# Designing a minibinder against a Cellulosimicrobium fibronectin type III domain

The binder covers a patch of β-strands and neighbouring loops on a fibronectin type III domain-containing protein from Cellulosimicrobium. This surface is rich in threonine, with a few hydrophobic and charged side chains.

Target sequence: QLKVLGKPEAPATPQVLEVRSKTVVLTWDPPNNNGADITGYTVRSQNGYEKACGTTTCTLDGLTNNVEYTFTVYATNAVGDGPASPASAVARPDEKPDPPAAPTLEFGDTSLT

Starting binder sequence: LNEKKIIEMMKKMSNYQFFREMKKLLKPYVRRKRRENGEEGEESEDELVTRVIEKILEMKDAMLRQKKKGEKGFTEEELMRKLRKIIKEL

Backbone model:
Amino acid sequence: QLKVLGKPEAPATPQVLEVRSKTVVLTWDPPNNNGADITGYTVRSQNGYEKACGTTTCTLDGLTNNVEYTFTVYATNAVGDGPASPASAVARPDEKPDPPAAPTLEFGDTSLT
Amino acid sequence: LNEKKIIEMMKKMSNYQFFREMKKLLKPYVRRKRRENGEEGEESEDELVTRVIEKILEMKDAMLRQKKKGEKGFTEEELMRKLRKIIKEL
């Protein structure tokens, strides 16, 4: 059976789910694979950051705080790399406030139950 | 929490729409559980909810990949079992 295969289509614009210190969480929907299973995705920023992602939700770490990023994503299958998505909204990692401190009980007596 | 409804949302919604709707469902749930248990969790409510939704999104991706490969895919029972395991982290 002859199967017509192509590179994946571009994903739709990736969406920023969360921004944390040095980190952005990005998601997109799987694009049309054009007949061959998608083996992975590559996220790129305008300033040269690049990360391989195995699924359609990807935590981008190792970013620089106070730098504005936009991201594009492309999918790869056995035929090759597809075209990049449009750029995401701007994300700017920054230091987040720590959670409120909880009582520390590492050595503590927990018999109070 | 209605796991059947969540599975239907997984089938119908984009990842972004799913994330937003799941936050609406899970934030009150986490807030109530923490109040009942008297916990002040080391993670903020937002961090915990986001982390749990990220895991559910990975499950959603796996579900869609199986469907695209022409396999039978996961049964509803398997999906519910996986979902319950993830939700227990809340």

The binder has 90 residues. Its helix 2 lies against target Gln15, Leu17 and Thr27 to Asp29, while helix 3 meets target Glu18, Val25 and Thr57. All structures and binding effects described here are computed, and none has been measured. Each step applies its mutations to the best design so far.

## 1. N15Q, F19K and K69A

Predicted affinity falls sharply with N15Q, F19K and K69A. In the starting binder, Asn15 hydrogen-bonds to target Trp28, Asp29 and Thr56, Phe19 rests on target Leu17, and Lys69 grazes target Asp37. The variant cannot be placed reliably, so its contacts are unknown.

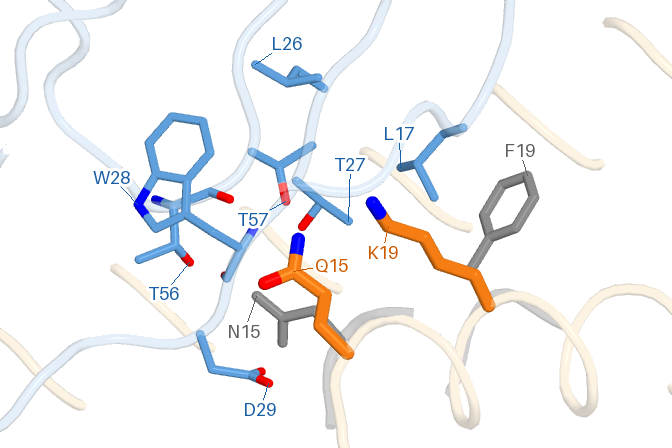
N15Q and F19K overlaid on the earlier pose, with old side chains gray, new ones orange, and target residues including Leu17, Trp28 and Thr56 blue. In every panel, a dashed line is a polar contact in that particular model; the text counts only contacts that most of the models share.

## 2. S14N and F19Y

With S14N and F19Y, the modelled interface improves, and both are carried forward. Binder Tyr19 keeps the contact with target Leu17 and adds packing and a hydrogen bond to target Glu18, which also gains a salt bridge from binder Lys23. Binder Asp46 and Thr50 now hydrogen-bond to target Arg20. Binder position 14 only brushes target Asp29 either way, so the tyrosine seems the likelier contributor.

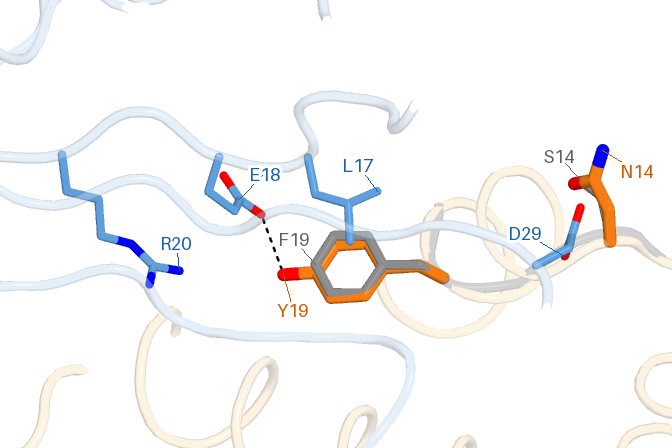
F19Y and S14N near target Leu17, Glu18, Arg20 and Asp29, with the old binder overlaid on the new pose.

## 3. N15Q, E54D, E58K and D61A

N15Q, E54D, E58K and D61A together cause a large fall in predicted affinity. No dependable pose emerges. The mutations alter binder Asn15 again, along with Glu54, which hydrogen-bonds to target Thr59, Glu58, which touches target Thr55, and the lightly engaged Asp61. Glutamine may be too long for asparagine's bonding geometry, but its effect is not isolated.

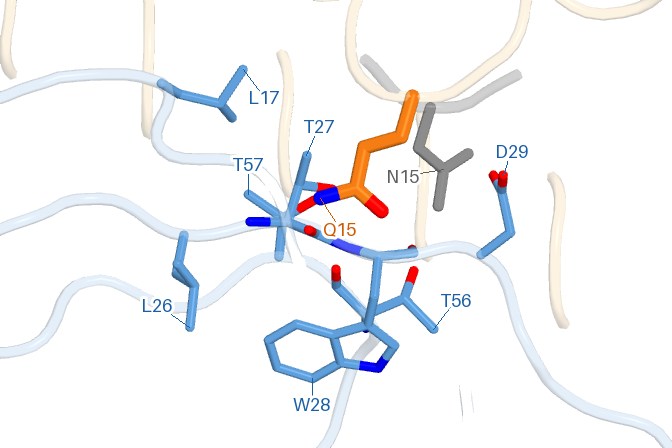
N15Q overlaid on the earlier pose, near target Trp28, Asp29 and Thr56.

## 4. E47K and E54R

The charge reversals E47K and E54R make the modelled interface deteriorate. Binder Lys47 gives up the glutamate's contact with target Arg20, while Arg54 still reaches target Thr57 and Thr59. The binder shifts, and its Asp46 and Thr50 lose their bonds to target Arg20, perhaps because added positive charge is unwelcome near that arginine.

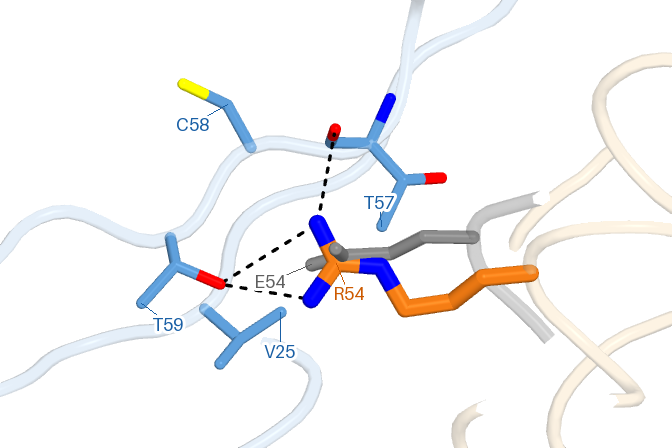
E54R beside target Val25, Thr57, Cys58 and Thr59.

## 5. K23E, P28K and L57A

After K23E, P28K and L57A, predicted affinity falls steeply. Binder Glu23 puts a like charge beside target Glu18 in place of a salt bridge, and the small Ala57 scarcely reaches target Thr57, where leucine sat. Binder position 28 makes no lasting contact. The separate costs cannot be read from this step.

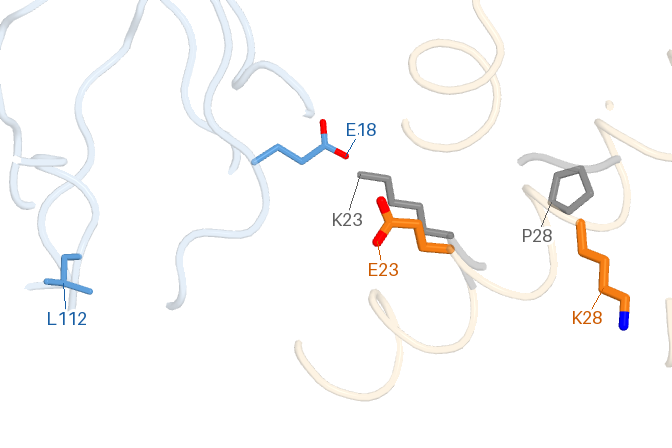
K23E and P28K, shown with target Glu18 and Leu112.

## 6. N14M, E54Q, L57F and E58R

The modelled interface deteriorates badly under N14M, E54Q, L57F and E58R. Binder Met14 gains contact with target Asp29, and Phe57 still lies on target Thr57. However, binder Gln54 retains only the bond to target Thr59, Arg58 withdraws from target Thr55, and bonds to target Arg20 disappear. The bulkier side chains may unseat helix 3.

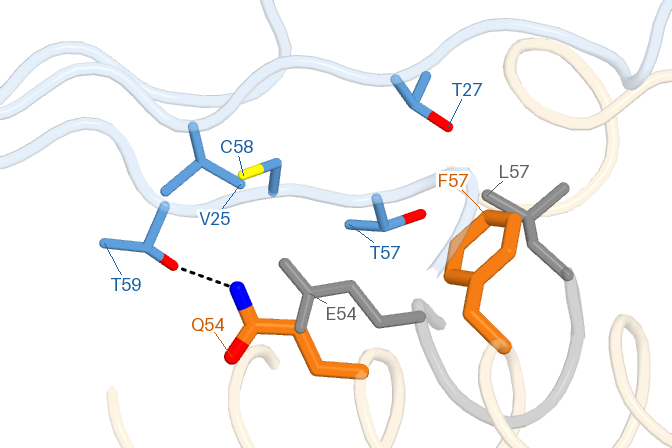
E54Q and L57F near target Val25, Thr27, Thr57 and Thr59.

## 7. R31E, L57T and M80E

R31E, L57T and M80E bring a large rise in predicted affinity and join the best design so far. Binder Thr57 sits against target Thr57, as leucine did. Nearby, the backbone of binder Glu58 now hydrogen-bonds to target Thr55, and binder Asp61 to target Thr56. The compact threonine plausibly lets helix 3 settle closer. Binder positions 31 and 80 lie off the interface, though indirect effects remain possible.

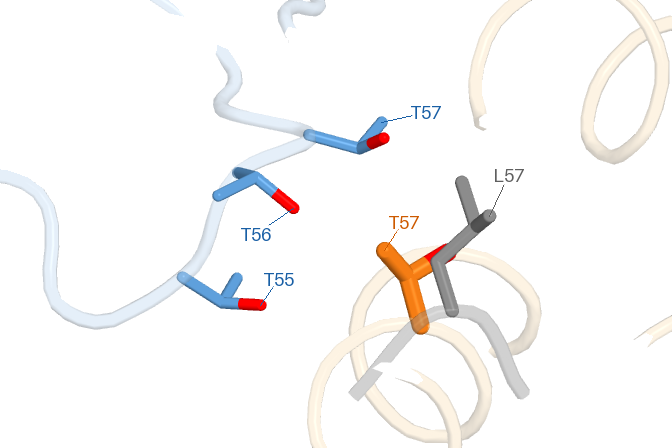
L57T facing target Thr55, Thr56 and Thr57.

## 8. Y19F and T57L

The reversions Y19F and T57L make predicted affinity fall sharply. Binder Phe19 keeps target Leu17 but loses the tyrosine's contacts with target Glu18 and Thr57. Binder Leu57 still touches target Thr57, yet the Glu58 bond and Asp61 packing that the binder gained in step 7 vanish. This fits leucine holding the helix away from the target.

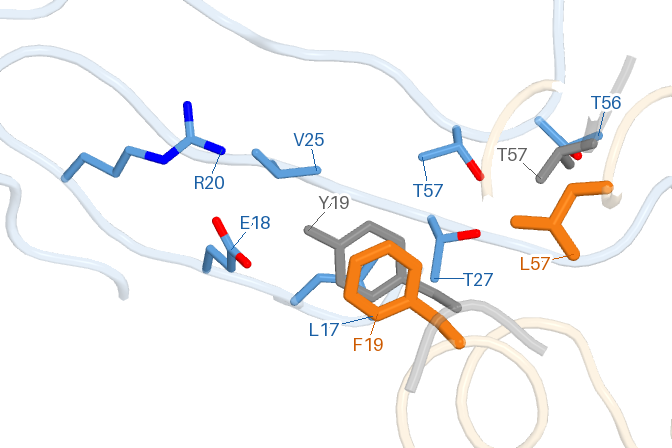
Y19F and T57L among target Leu17, Glu18, Thr56 and Thr57.

## 9. Y19D and D46E

Y19D with D46E leads to a severe deterioration of the modelled interface. The variant has no trustworthy placement. Binder Asp46 bonds to target Arg20 through its backbone, which glutamate could also do, so suspicion falls on binder Asp19. It removes the ring covering target Leu17 and would bring negative charge toward target Glu18.

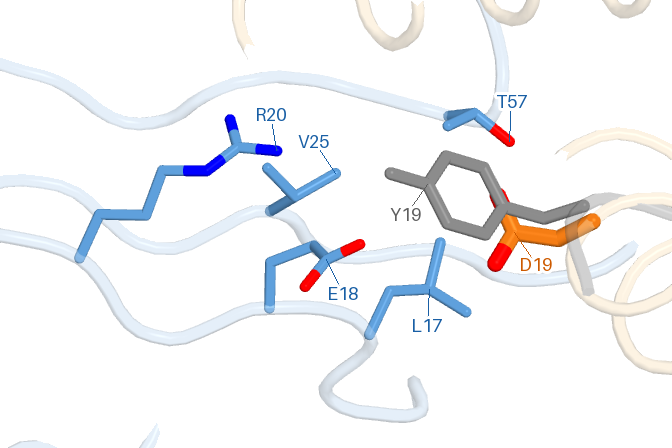
Y19D overlaid on the earlier pose, near target Leu17, Glu18 and Thr57.

## 10. N14Y, N15V, Y16S and K69N

Predicted affinity falls a long way with N14Y, N15V, Y16S and K69N. The binding position becomes uncertain. Valine cannot make the side-chain hydrogen bonds of binder Asn15, and serine is too small to cover target Gln15, Leu17 and Thr27 as binder Tyr16 does. Asparagine also lacks the charge that pairs binder Lys69 with target Asp37. Any of these could contribute.

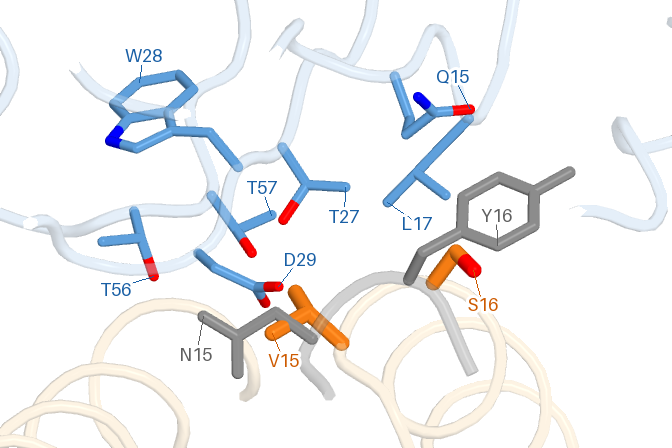
N15V and Y16S with target Gln15, Leu17, Thr27, Trp28 and Thr56.

## 11. L48A, V49I, A62E and K69R

Predicted affinity rises with L48A, V49I, A62E and K69R, and all are kept. Binder Arg69 preserves lysine's salt bridge to target Asp37, and binder Leu64 comes to rest on target Pro30. The other mutated residues have no steady partner on the target. Arginine's broad charged group may suit the aspartate, but changes within helix 3 could matter too.

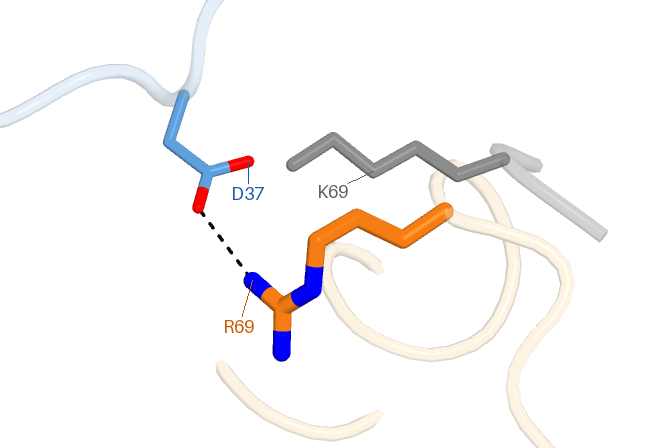
K69R beside target Asp37.

## 12. K23E and Y29F

K23E and Y29F leave predicted affinity about level and are not adopted. Binder Glu23 again loses the salt bridge to target Glu18, but the binder's own Arg20 forms one instead, which may compensate. Binder position 29 is off the interface. The result points toward L57A or P28K in step 5, although the surrounding design differs.

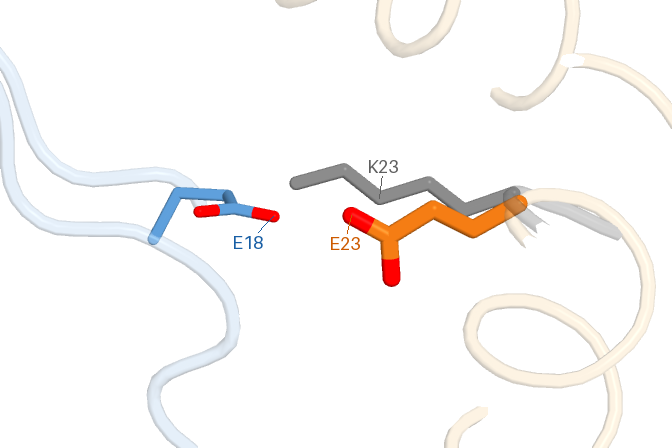
K23E next to target Glu18.

## 13. R35H and E54Y

With R35H and E54Y, the modelled interface deteriorates greatly. Binder Tyr54 keeps the glutamate's bonds to target Thr59 and adds contact with target Val25, while position 35 stays clear of the target. However, binder Tyr19 and Thr57 lose target Thr57, and binder Asp61 loses its bond to the backbone of target Thr56. The large ring may gain its contact at its neighbours' expense.

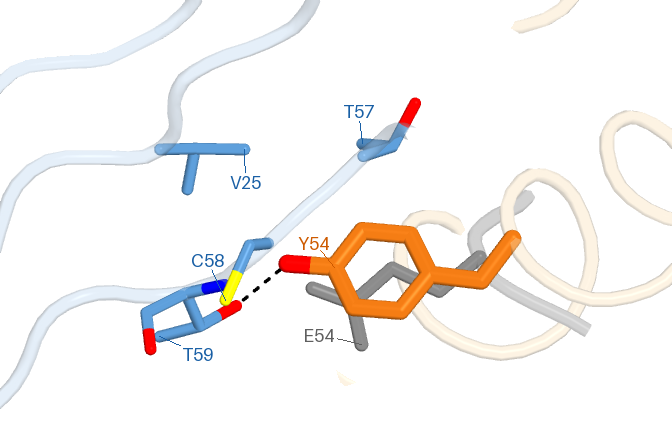
E54Y against target Val25, Thr57, Cys58 and Thr59.

## 14. Y19F, Y29E and E31R

The modelled interface holds steady after Y19F, Y29E and E31R, so the best design so far stands. Binder Phe19 touches target Leu17 and Glu18 without the tyrosine's hydrogen bond, and neither other position meets the target. The hydroxyl appears dispensable here, suggesting that T57L carries much of the loss in step 8.

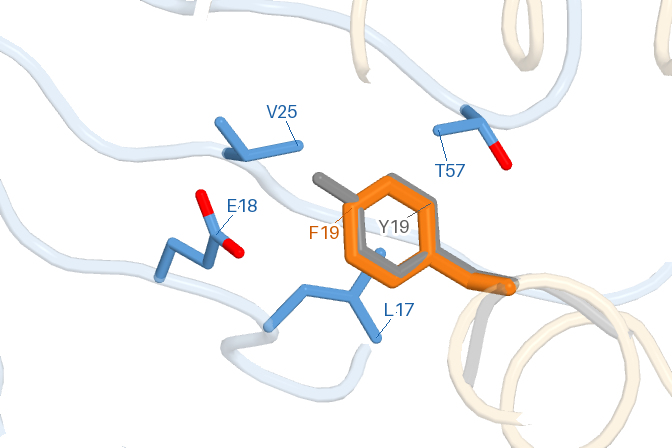
Y19F near target Leu17, Glu18, Val25 and Thr57, with the old binder overlaid on the new pose.

## 15. Y29V and L64Q

Y29V and L64Q make little difference to predicted affinity and are not retained. Binder Gln64 only skims target Pro30, where leucine packed, and position 29 remains out of contact. This hydrophobic contact seems to contribute little.

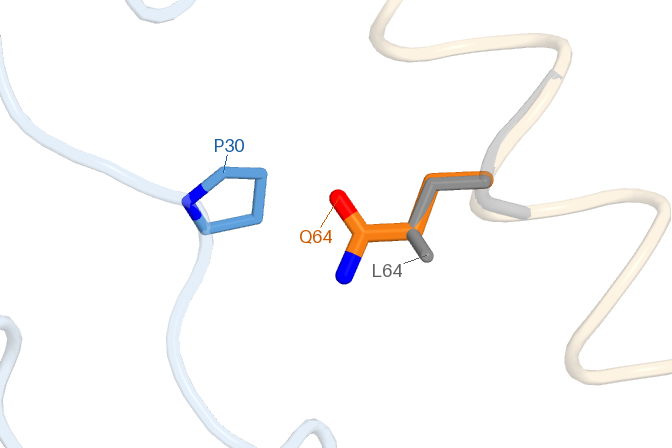
L64Q beside target Pro30.

## 16. K27N, K68S and R69L

Combining K27N, K68S and R69L makes predicted affinity fall. Binder Leu69 cannot form the salt bridge with target Asp37, and Ser68 loses a faint contact with the target's Pro31 to Asn33 loop. Binder position 27 has no steady partner. Binder Arg65 takes over the pairing with target Asp37, apparently without making up for the losses.

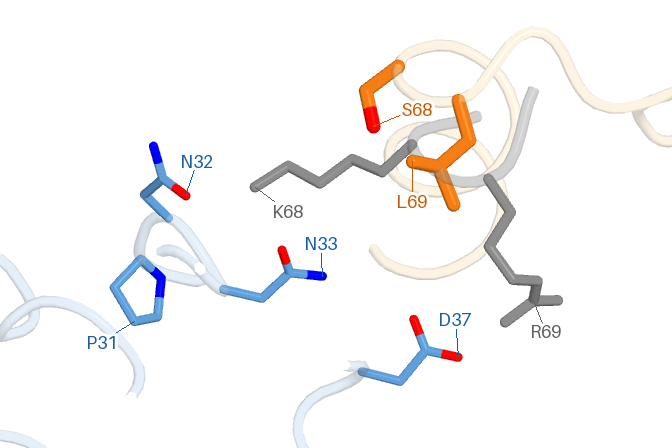
K68S and R69L near target Pro31, Asn32, Asn33 and Asp37.

## 17. Y29G and D61S

A large deterioration of the modelled interface follows Y29G and D61S. Binder Asp61 hydrogen-bonds to target Thr55 and Thr56, whereas the shorter serine merely grazes target Pro30 and Thr56. Losing those bonds is a likely cause, though glycine at binder position 29 could also destabilize helix 2.

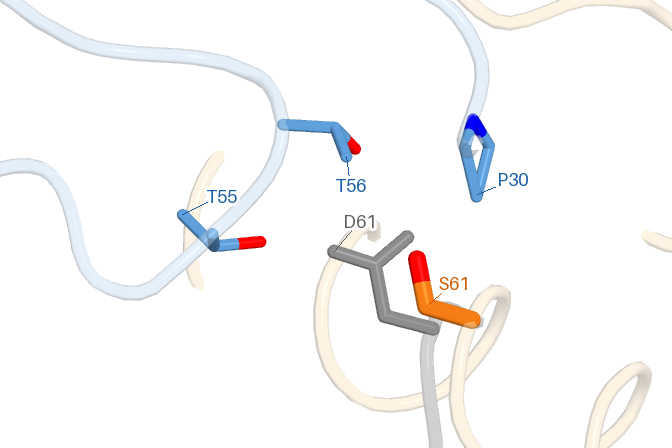
D61S with target Pro30, Thr55 and Thr56.

## 18. K23A, E54K and R65Q

Under K23A, E54K and R65Q, predicted affinity falls. Binder Ala23 drops the salt bridge to target Glu18, and Lys54 bonds to the side chain of target Thr59 but no longer to its backbone. Binder Gln65 gains a bond to the backbone of target Ile38. As in step 13, binder Thr57 and Asp61 lose contacts, suggesting that Glu54 helps position them.

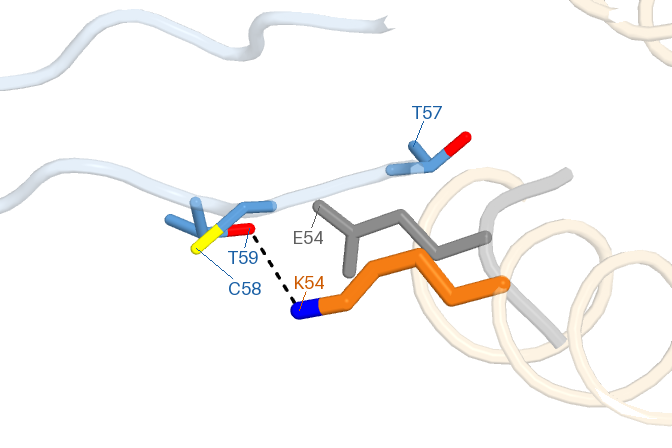
E54K beside target Thr57, Cys58 and Thr59.

## 19. E3H, Y19N, Y29E and R35K

The modelled interface deteriorates with E3H, Y19N, Y29E and R35K. Of these binder positions, only 19 meets the target. Its asparagine keeps target Leu17 and hydrogen-bonds to target Thr27 and Thr57, but loses target Glu18. New polar bonds seem not to replace an aromatic ring's broad contact.

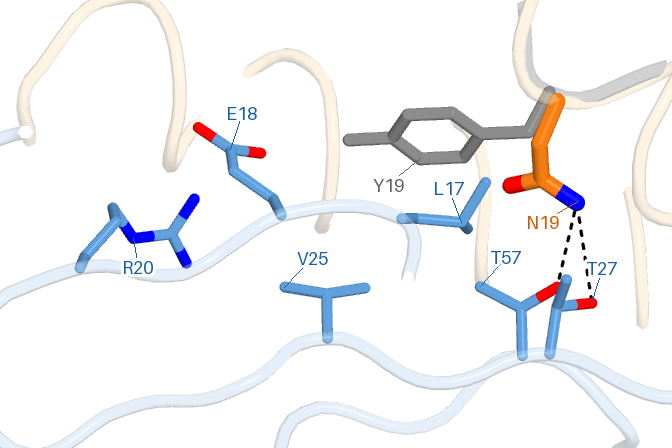
Y19N among target Leu17, Glu18, Thr27 and Thr57.

## The best design

The best design overall comes from step 11, with predicted affinity far above that of the start. It carries S14N, F19Y, R31E, L48A, V49I, L57T, A62E, K69R and M80E.

Final binder sequence: LNEKKIIEMMKKMNNYQFYREMKKLLKPYVERKRRENGEEGEESEDEAITRVIEKITEMKDEMLRQKKRGEKGFTEEELERKLRKIIKEL

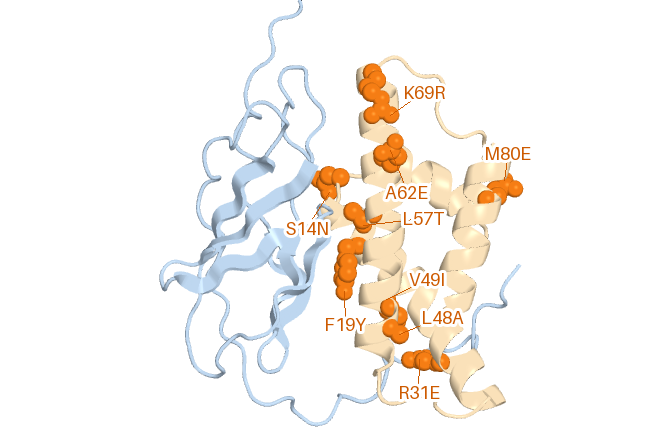
The final complex, with the target pale blue, the binder pale orange and side chains that differ from the start as orange spheres.

## What this target wants from a binder

Every step changes several residues, so preferences at single positions are inferences. On binder helix 2, the predictions favor Asn15 bonding to target Trp28, Asp29 and Thr56, with aromatic rings at positions 16 and 19 over target Leu17. Tyrosine or phenylalanine can serve at 19.

On binder helix 3, they favor polar side chains matched to the target's threonines: Glu54 for target Thr59, a compact Thr57 against target Thr57, and Asp61 for target Thr55 and Thr56. A positive residue at binder position 69 complements target Asp37. Binder Leu64 appears replaceable, as does Lys23 when another positive residue reaches target Glu18.

The predictions argue against replacing binder Asn15 or Glu54, removing the ring at 19, shortening Asp61, or placing alanine, leucine or phenylalanine at 57. They favor side chains that let both helices stay seated over those that add a local contact while displacing their neighbours.